# A nanobody interface on a Spirochaetia DUF5659 protein

The target was a DUF5659 domain-containing protein from Spirochaetia, and the sequence used may represent only one domain of it. The site comprised a strand near the N-terminus, neighbouring strands and an adjacent helix. The binder was a nanobody (VHH), whose three variable loops are called CDR1, CDR2 and CDR3. All structures and outcomes described here were computed, and none was measured experimentally.

Target sequence: MEERVITTDLYEGAYYLCRGAQLANVAGKKWNGKIACELTFSSPQMAELQISFFKGEALVNLLTFRRMFGQVHALTYKEKRRCQNILKNGGSL

Starting nanobody: QVQLVETGGGLVQPGGSLRLSCTASGFTFDEYTMTWYRQAPGKQRELVAVISSSGSRTNYTDSVRGRFTISRDNTKNMVYLQMNSLKPEDTAVYYCNVRSRVSWGQGTQVTVSS

Predicted structure:
């Protein structure tokens, strides 16, 4: 069964992609007058990945990480723009 | 909408025990890892313990390892933190969370003082 983790940290997210997790959702939420993007990742072993990241045991290939970070950053930028347009037009997130 | 309600805090003497509870709603609880955090006065919120979605895997920050036990009941959408051998350094407001920076509960105060 797939296990899920939410994070707003792009470095954490890029690490999960490097380890083969899937990015299941990107959702902008209103927070302190800004938009915070919640990233939801799924993998059979998300708890192990989460623990490795927080213990400082997150080893990755540098070029793979650079590529994964670029992908996460682009997706969060796109989601922030979508949310900004909704708020600009009087909608709710 | 994610909602998290922490209970079970209180005043306890050093060496005592407390059991914290967290009731979660607004998401598919049994698909997510859950985390306890704490925040002492004047300090940043810090991670205390993490538990896998099934409850089979756990980890702890070093200062509480061997003294605190995280558990969950997926039939009740609850997370627990059993705190034994409490020290004054454990004094803090304790929060459970799904790592969403926008959806925090009020927390529960734990005070360890003689």
């Amino acid at each position: 069964m797939e296990e899920r983790v939410i994070t707003t940290d792009l470095y954490e997210g890029a690490y999960y992609l490097c380890r083969g997790a899937q990015l299941a959702n990107v959702a902008g939420k209103k927070w302190n007058g800004k938009i915070a993007c919640e990233l939801t990742f799924s993998s059979p072993q998300m708890a192990e990945l989460q623990i490795s990241f927080f213990k400082g045991e997150a080893l990755v290939n540098l070029l793979t990480f650079r590529r994964m970070f670029g992908q996460v950053h682009a997706l969060t930028y796109k989601e922030k723009r979508r949310c900004q347009n909704i708020l600009k037009n009087g909608g709710s997130l | 909408q994610v909602q998290l309600v922490e209970t079970g805090g209180g005043l306890v003497q050093p060496g005592g025990s407390l059991r914290l509870s967290c009731t979660a709603s607004g998401f598919t609880f049994d698909e997510y890892t859950m985390t306890w955090y704490r925040q002492a006065p004047g300090k940043q919120r810090e991670l205390v313990a993490v538990i896998s979605s099934s409850g089979s895997r756990t980890n702890y920050t070093d200062s509480v390892r061997g003294r605190f036990t995280i558990s969950r009941d997926n039939t009740k959408n609850m997370v627990y933190l059993q705190m034994n051998s409490l020290k004054p350094e454990d004094t803090a407001v304790y929060y459970c969370n799904v790592r969403s920076r926008v959806s925090w509960g009020q927390g529960t105060q734990v005070t360890v003082s003689s």

Residues were numbered sequentially along each chain, not by an antibody scheme. Initially, CDR1 lay along the target strand spanning Glu3 to Thr7, CDR2 faced the helix spanning Met46 to Lys55, and CDR3 reached toward the target's Glu12, Trp31 and Glu38. Each step made one replacement in the baseline, the best nanobody up to that point.

## CDR3 beside the target's strands

Step 1 changed Arg101 to Leu in CDR3, where the arginine had rested against the target's Thr8. The variant was predicted to be a stronger binder than the starting design and became the baseline. Leucine kept that contact and also reached the target's Trp31, whose aromatic ring probably suited a compact, nonpolar partner.

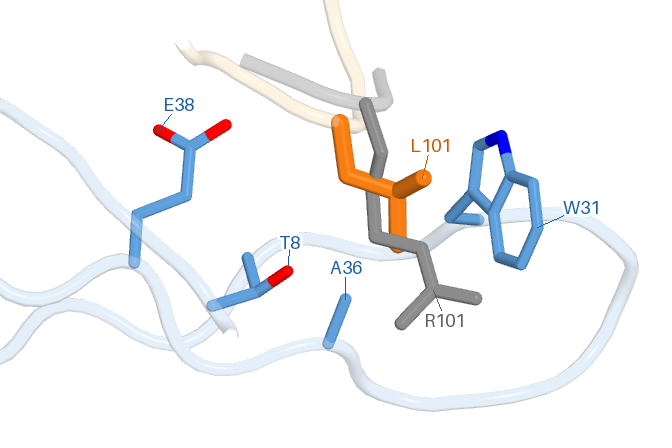
Arg101 to Leu near target Thr8 and Trp31, with the old side chain in gray, the new one in orange and target residues in blue. Dashes in these pictures mark polar contacts in a single prediction; the text goes by what most predictions agree on, which may be fewer bonds.

Step 2 changed the neighbouring Ser100 to Glu, replacing a hydrogen-bond partner of the target's Glu38. The variant performed worse than the baseline in the prediction and was set aside. Glutamate formed a hydrogen bond with the target's Thr7 but lay close to its Glu12, and the binder's Leu101 lost contact with target Trp31. Repulsion between the carboxylates was a likely cost.

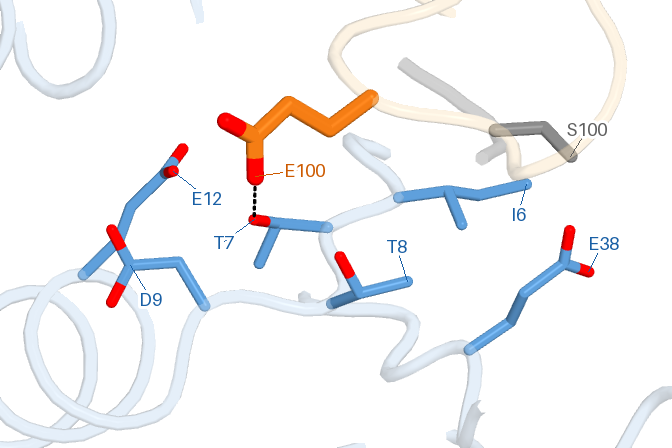
Ser100 to Glu beside target Thr7, Glu12 and Glu38.

## CDR1 and CDR2 along the strand and helix

Step 3 changed Glu31 to Asn in CDR1. The glutamate had joined the target's Arg4 through both a salt bridge and a backbone-to-backbone hydrogen bond. Following this replacement, the nanobody was expected to bind more weakly, and Glu31 was retained. Asparagine lost both links and lay against target Ile6, while the binder's Ser53 let go of target Glu3. Disturbed backbone pairing may have mattered more than the missing charge.

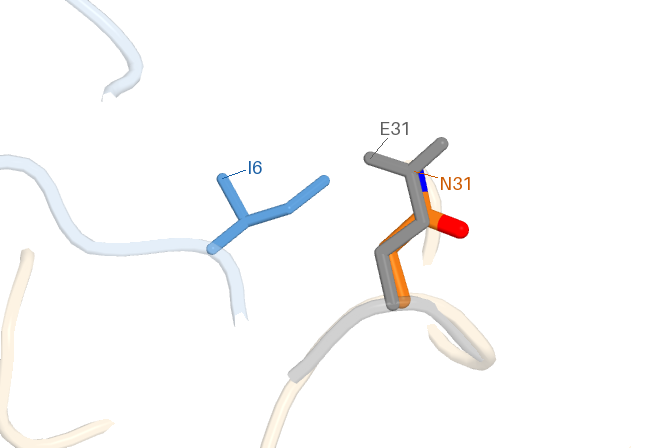
Glu31 to Asn near target Ile6, with the old binder laid onto the new pose.

Step 4 changed Asn59 to Arg in CDR2, at a contact with Ile51 of the target helix. The complex was predicted to form less readily, so the baseline stood. Arginine still touched target Ile51. Elsewhere, the binder's Asp62 gained a salt bridge to target Lys55, but its Ser53 lost a hydrogen bond to target Glu3 and its Leu101 left target Trp31. These mixed changes offered no clear explanation.

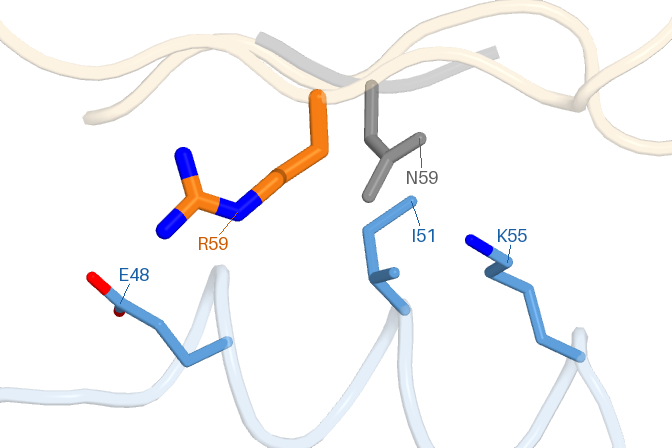
Asn59 to Arg beside target Glu48, Ile51 and Lys55.

Step 5 changed Ser52 to Pro, at a CDR2 position that only grazed the target's Glu3 and Ala47. Computed affinity decreased, and the proline was not kept. The nanobody shifted on the target, with its Tyr32 leaving target Arg4 for Glu38 and its Glu31 losing both links to Arg4. Proline restricts the backbone and lacks an amide hydrogen, so it may have reshaped the loop.

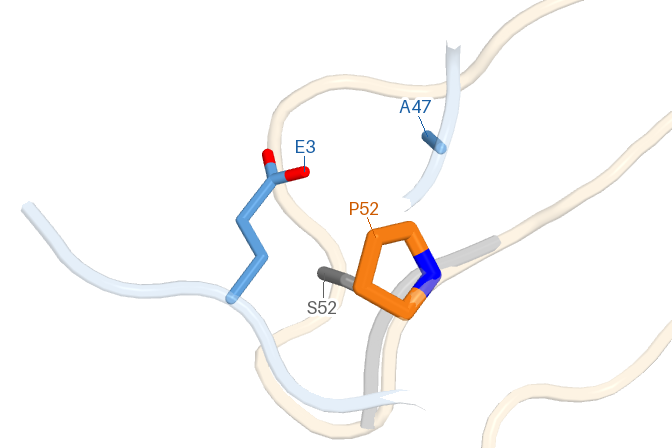
Ser52 to Pro near target Glu3 and Ala47, with the old binder laid onto the new pose.

## The centre of the interface

Step 6 changed Tyr32 to Ile in CDR1, removing a ring that lay against the target's Arg4 and Ile6. Compared with the baseline, the variant showed a large loss of predicted affinity and was discarded. No reliable binding arrangement emerged, so its contacts could not be assessed. A short, branched side chain plausibly could not cover the strand as the flat ring had.

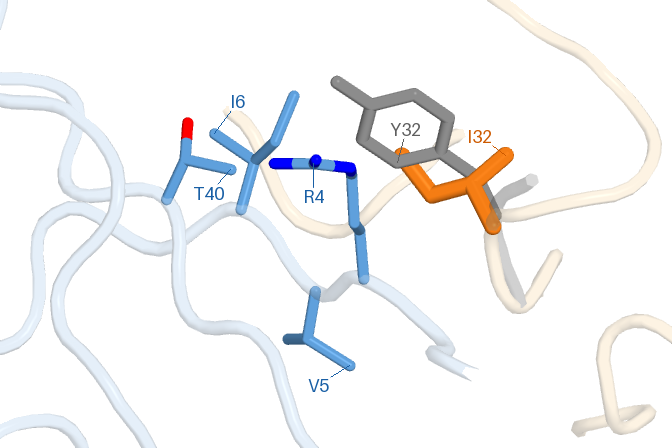
Tyr32 to Ile with target Arg4, Val5, Ile6 and Thr40.

Step 7 changed Val50 to Trp in CDR2, where valine met the target's Ile51. The variant was modelled as a much weaker binder and was dropped. It could not be placed on the target with confidence. The bulky indole was probably too large for the space against the helix.

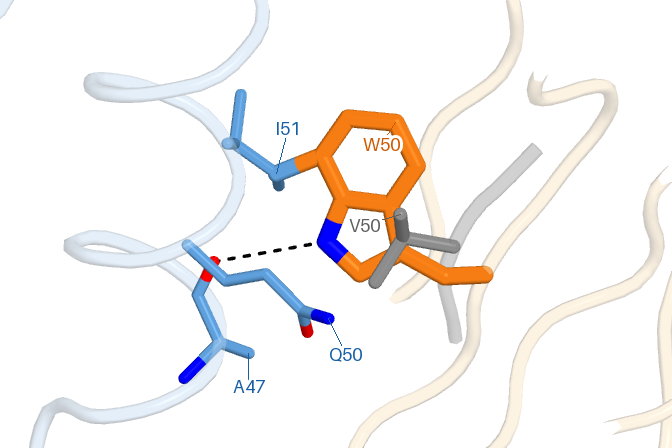
Val50 to Trp facing target Ala47, Gln50 and Ile51.

Step 8 changed Thr33 to Tyr in CDR1. Threonine had touched the target's Val5 and Ala47 and formed a hydrogen bond with its Gln50, while the backbone paired with its Arg4. The variant was predicted to perform far worse, and the baseline was unchanged. Its position on the target was uncertain, but a large ring seemed unlikely to fit this junction of strand and helix.

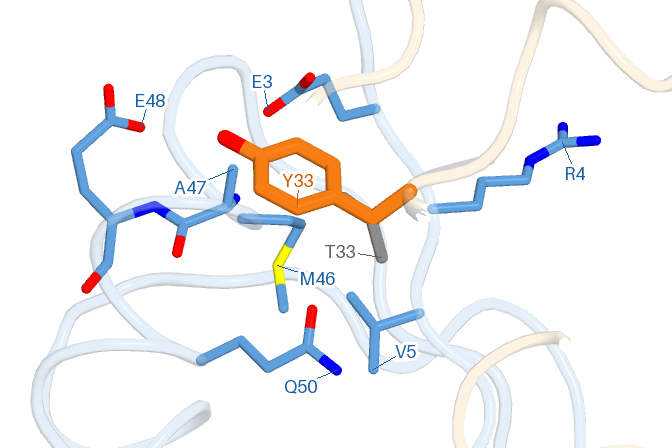
Thr33 to Tyr among target Arg4, Val5, Ala47 and Gln50, with the variant laid onto the earlier design's pose.

Step 9 changed Arg99 to Gly in CDR3. The arginine had formed a salt bridge with the target's Glu12 and leaned on its Ile6 and Phe54. After the replacement, the nanobody was expected to bind more strongly, and Gly99 joined Leu101 in the baseline. Glycine itself made little contact, and the binder's Ser100 and Leu101 lost target Glu38 and Thr8, respectively. However, the binder's Val50 reached target Ala47, its Arg57 bonded to the backbone of target Pro44, and its Asp62 paired with target Lys55. Removing a long side chain may have let the nanobody settle more closely, outweighing the lost salt bridge.

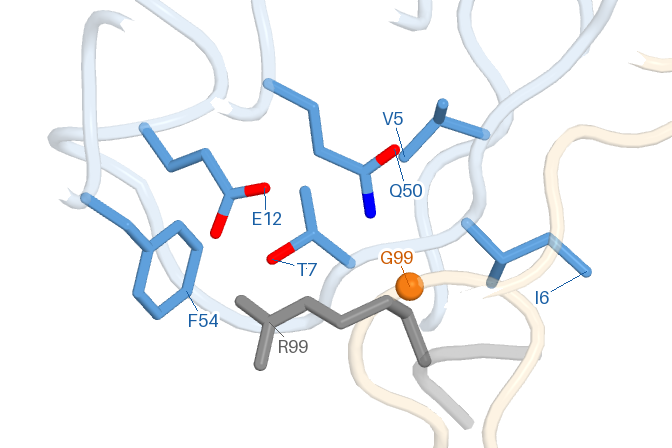
Arg99 to Gly near target Ile6, Glu12, Gln50 and Phe54.

## Side chains around the strand–helix junction

Step 10 changed Tyr32 to Trp, again replacing the ring over the target's Arg4 and Ile6. The modelled complex formed less readily, and tyrosine stayed. Tryptophan preserved both contacts and added target Val5 and Thr40, while the binder's Thr33 exchanged its hydrogen bond to target Gln50 for another to the Arg4 backbone. The larger ring may have nudged CDR1 out of its preferred position despite covering more surface.

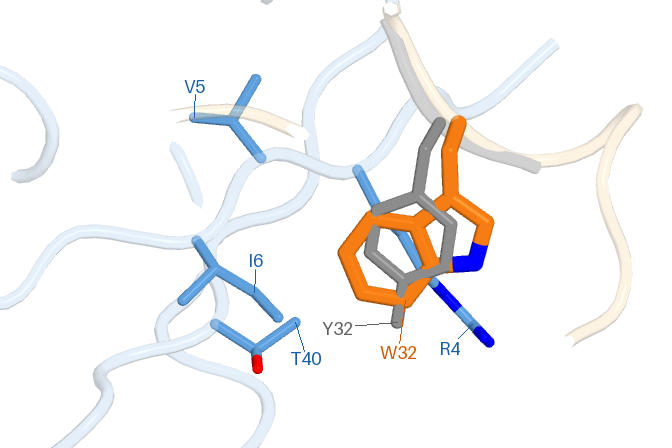
Tyr32 to Trp against target Arg4, Val5, Ile6 and Thr40.

Step 11 changed Val50 to Ala, at a position that now touched both Ala47 and Ile51 of the target. Predicted affinity fell sharply, and the replacement was rejected. Alanine reached only Ile51. Although the binder's Tyr37 and Leu47 gained contact with target Gln50, its Thr33, Ser53 and Val102 lost hydrogen bonds to the target. Alanine probably underfilled a space that tryptophan had overfilled.

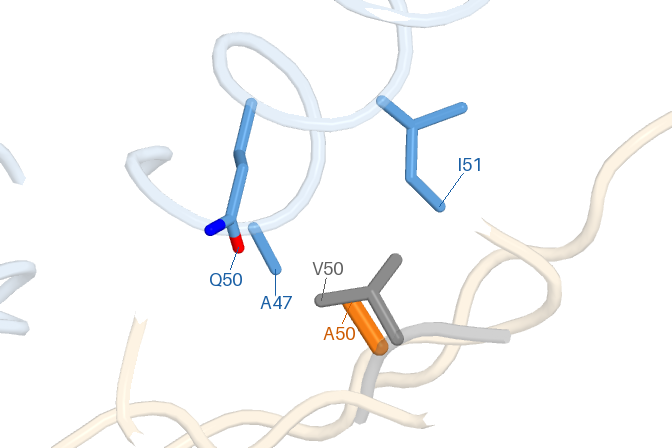
Val50 to Ala facing target Ala47, Gln50 and Ile51.

Step 12 changed Thr33 to Val. In this baseline, threonine nestled among the target's Glu3, Val5, Met46 and Ala47, with hydrogen bonds to its Gln50 and the backbone of its Arg4. The variant showed a gain in predicted affinity and became the new baseline. Valine kept the packing and backbone bond but gave up the bond to target Gln50, which instead gained a hydrogen bond from the binder's Tyr37 and contacts with its Thr35 and Leu47. Exchanging a hydroxyl for a methyl group preserved the shape and probably suited the largely nonpolar surroundings.

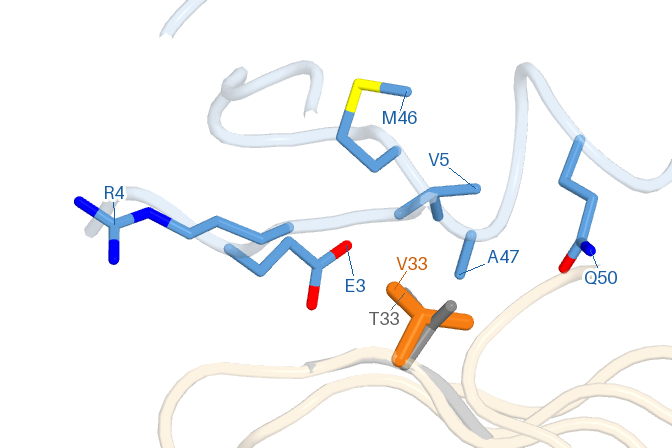
Thr33 to Val among target Val5, Met46, Ala47 and Gln50.

Step 13 changed Tyr32 to Arg, at the contact with the target's Arg4 and Ile6. The variant was predicted to be a far weaker binder and was not carried forward. Arginine still touched both residues but brought its positive charge close to that of target Arg4. Repulsion probably compounded the loss of the ring.

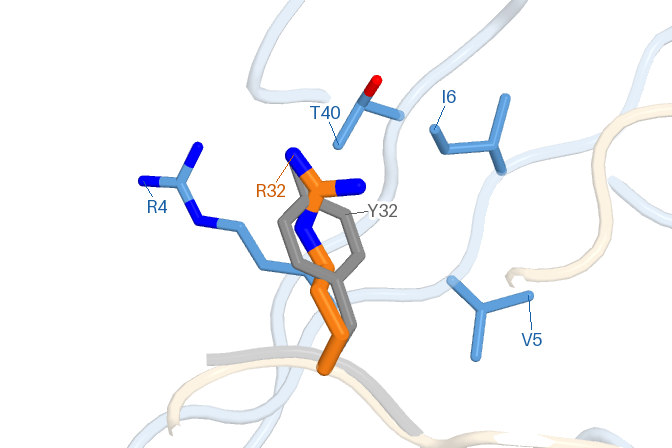
Tyr32 to Arg beside target Arg4 and Ile6.

Step 14 changed Thr35 to His in CDR1, where threonine lay against the target's Gln50 and formed a hydrogen bond with it. The variant performed worse in the prediction, so Thr35 remained. Histidine reproduced both interactions, but the binder's Leu47 lost contact with target Gln50 and its Ser100 lost a hydrogen bond to target Thr7. The larger side chain may have displaced its neighbours.

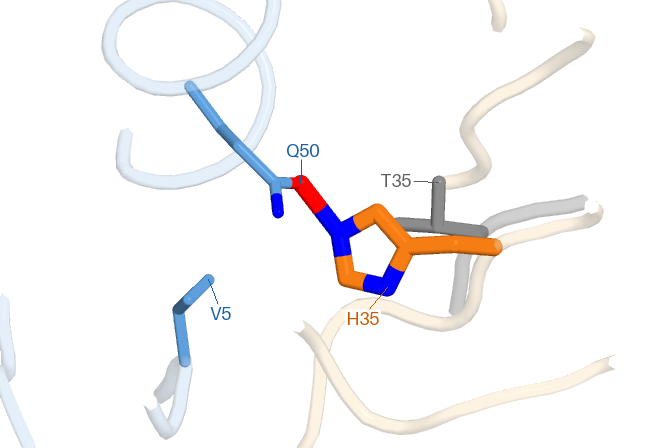
Thr35 to His near target Val5 and Gln50.

Step 15 changed Ser52 to Asp, at the edge of the target's Glu3 and Ala47. Following this replacement, the nanobody was expected to bind much more weakly, and serine was kept. Aspartate placed a negative charge near target Glu3, and the binder's Thr35 and Leu47 no longer packed against target Gln50. Repulsion was the likely cause, suggesting that even a lightly engaged position was sensitive to charge.

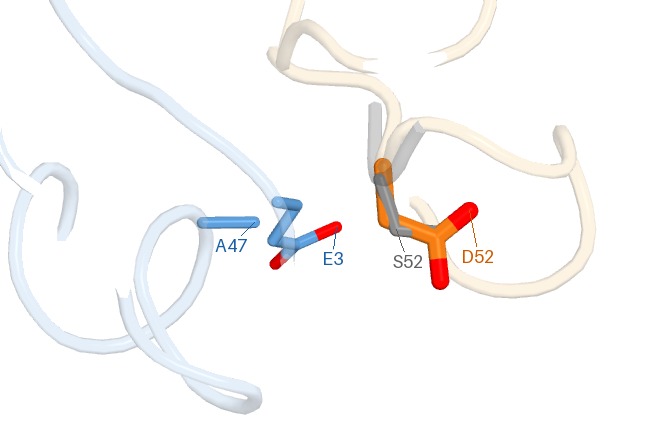
Ser52 to Asp near target Glu3 and Ala47.

## The paired strand and the helix face

Step 16 changed Glu31 to Arg, reversing the charge of a residue that had a salt bridge and a backbone hydrogen bond to the target's Arg4. The complex was predicted to form about as readily as before, and the baseline kept Glu31. The salt bridge disappeared, but the backbone bond survived. Together with the asparagine variant, which had lost both, this suggested that backbone pairing was the more important link.

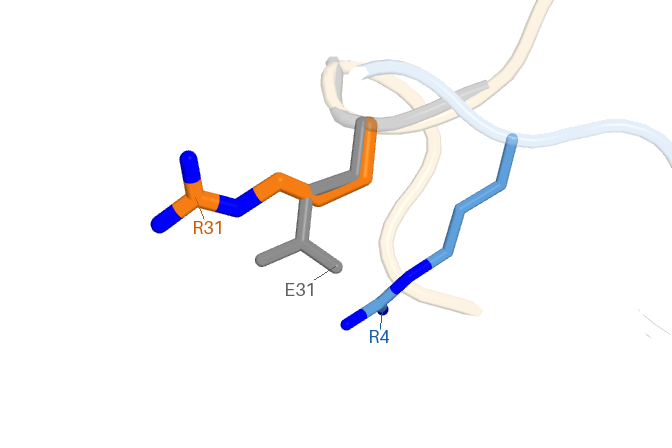
Glu31 to Arg beside target Arg4.

Step 17 changed Tyr32 to Ser, leaving a small polar group where the ring had covered the target's Arg4 and Ile6. Computed affinity dropped steeply, and the variant was set aside. Serine scarcely reached target Arg4, and the binder's Val98 lost its backbone hydrogen bond to target Ile6. The ring therefore appeared both to cover the strand and to support the adjacent pairing by CDR3.

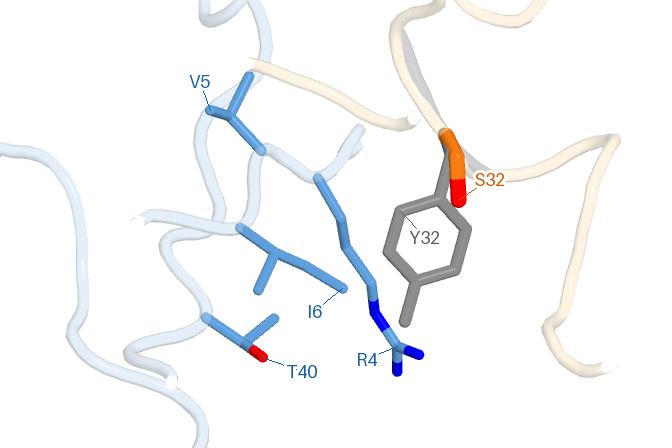
Tyr32 to Ser near target Arg4 and Ile6.

Step 18 changed Ser100 to His. The serine now formed a hydrogen bond with the target's Thr7, while its backbone paired with target Ile6. The variant showed essentially no change in predicted affinity and did not displace the baseline. Histidine retained the backbone bond and traded the bond to Thr7 for packing against target Thr7 and Phe54. The position apparently had room for a larger residue, consistent with charge having been glutamate's drawback.

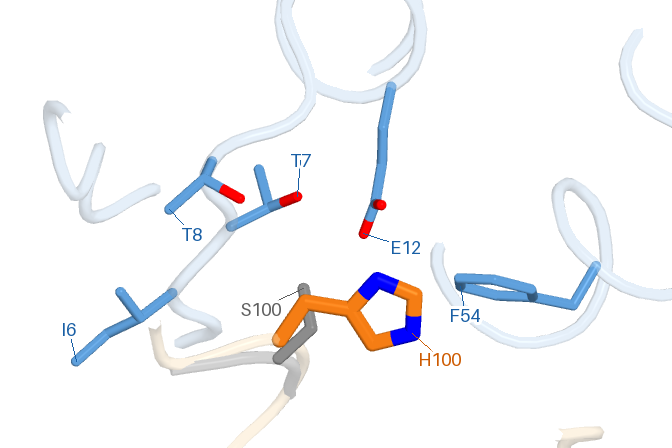
Ser100 to His near target Ile6, Thr7 and Phe54.

Step 19 changed Val50 to Tyr, at the contact with the target's Ala47 and Ile51. The variant was modelled as a much weaker binder, and valine was retained. Tyrosine touched the same residues, but the binder's Thr35, Tyr37 and Leu47 each lost an interaction with target Gln50. A new hydrogen bond from the binder's Ser100 to target Glu12 did not compensate. The ring probably wedged the nanobody away from the helix.

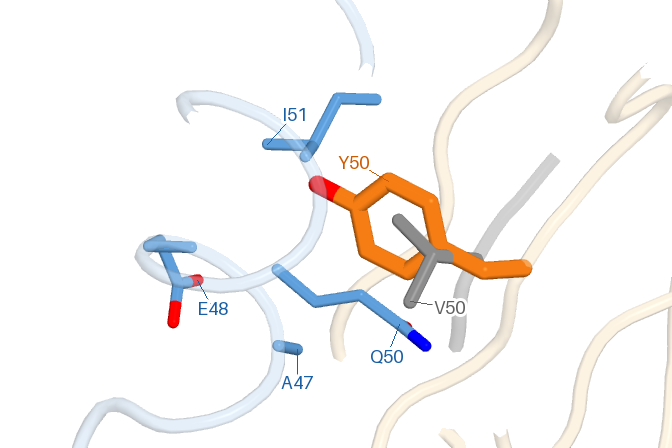
Val50 to Tyr facing target Ala47, Gln50 and Ile51.

## The assembled interface

The best design overall was that of step 12, carrying Arg101 to Leu, Arg99 to Gly and Thr33 to Val. It was predicted to bind far better than the starting nanobody, with a confidently modelled interface.

Final nanobody: QVQLVETGGGLVQPGGSLRLSCTASGFTFDEYVMTWYRQAPGKQRELVAVISSSGSRTNYTDSVRGRFTISRDNTKNMVYLQMNSLKPEDTAVYYCNVGSLVSWGQGTQVTVSS

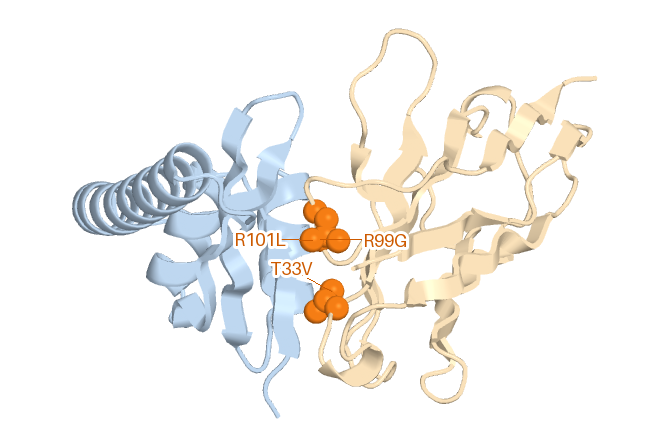
The whole final complex, with the target in pale blue, the binder in pale orange and side chains that differ from the start as orange spheres.

## What the target asked of a binder

The predictions favored backbone pairing along the target's N-terminal strand, with binder positions 31 and 33 bonding to target Arg4 and positions 98 and 100 to target Ile6. Over that strand, binder position 32 did best with tyrosine, as smaller, charged and larger substitutes all fared worse. Position 31 accepted glutamate or arginine, and position 100 serine or histidine.

Against the helix, the models preferred valine at binder positions 33 and 50, with a compact Thr35 joining Tyr37 and Leu47 around target Gln50. The binder's Ser53, Arg57 and Asp62 supplied polar contacts at the rim, although these positions were not varied. In CDR3, Gly99 and a nonpolar Leu101 were favored over arginines, even at the cost of a salt bridge.

The predictions argued against large rings at binder positions 33 and 50, alanine at 50, histidine at 35, asparagine at 31, proline at 52 and arginine at 59. They also disfavored like charges at the interface, namely an acid at binder position 52 near target Glu3, an acid at 100 near target Glu12, and arginine at 32 beside target Arg4.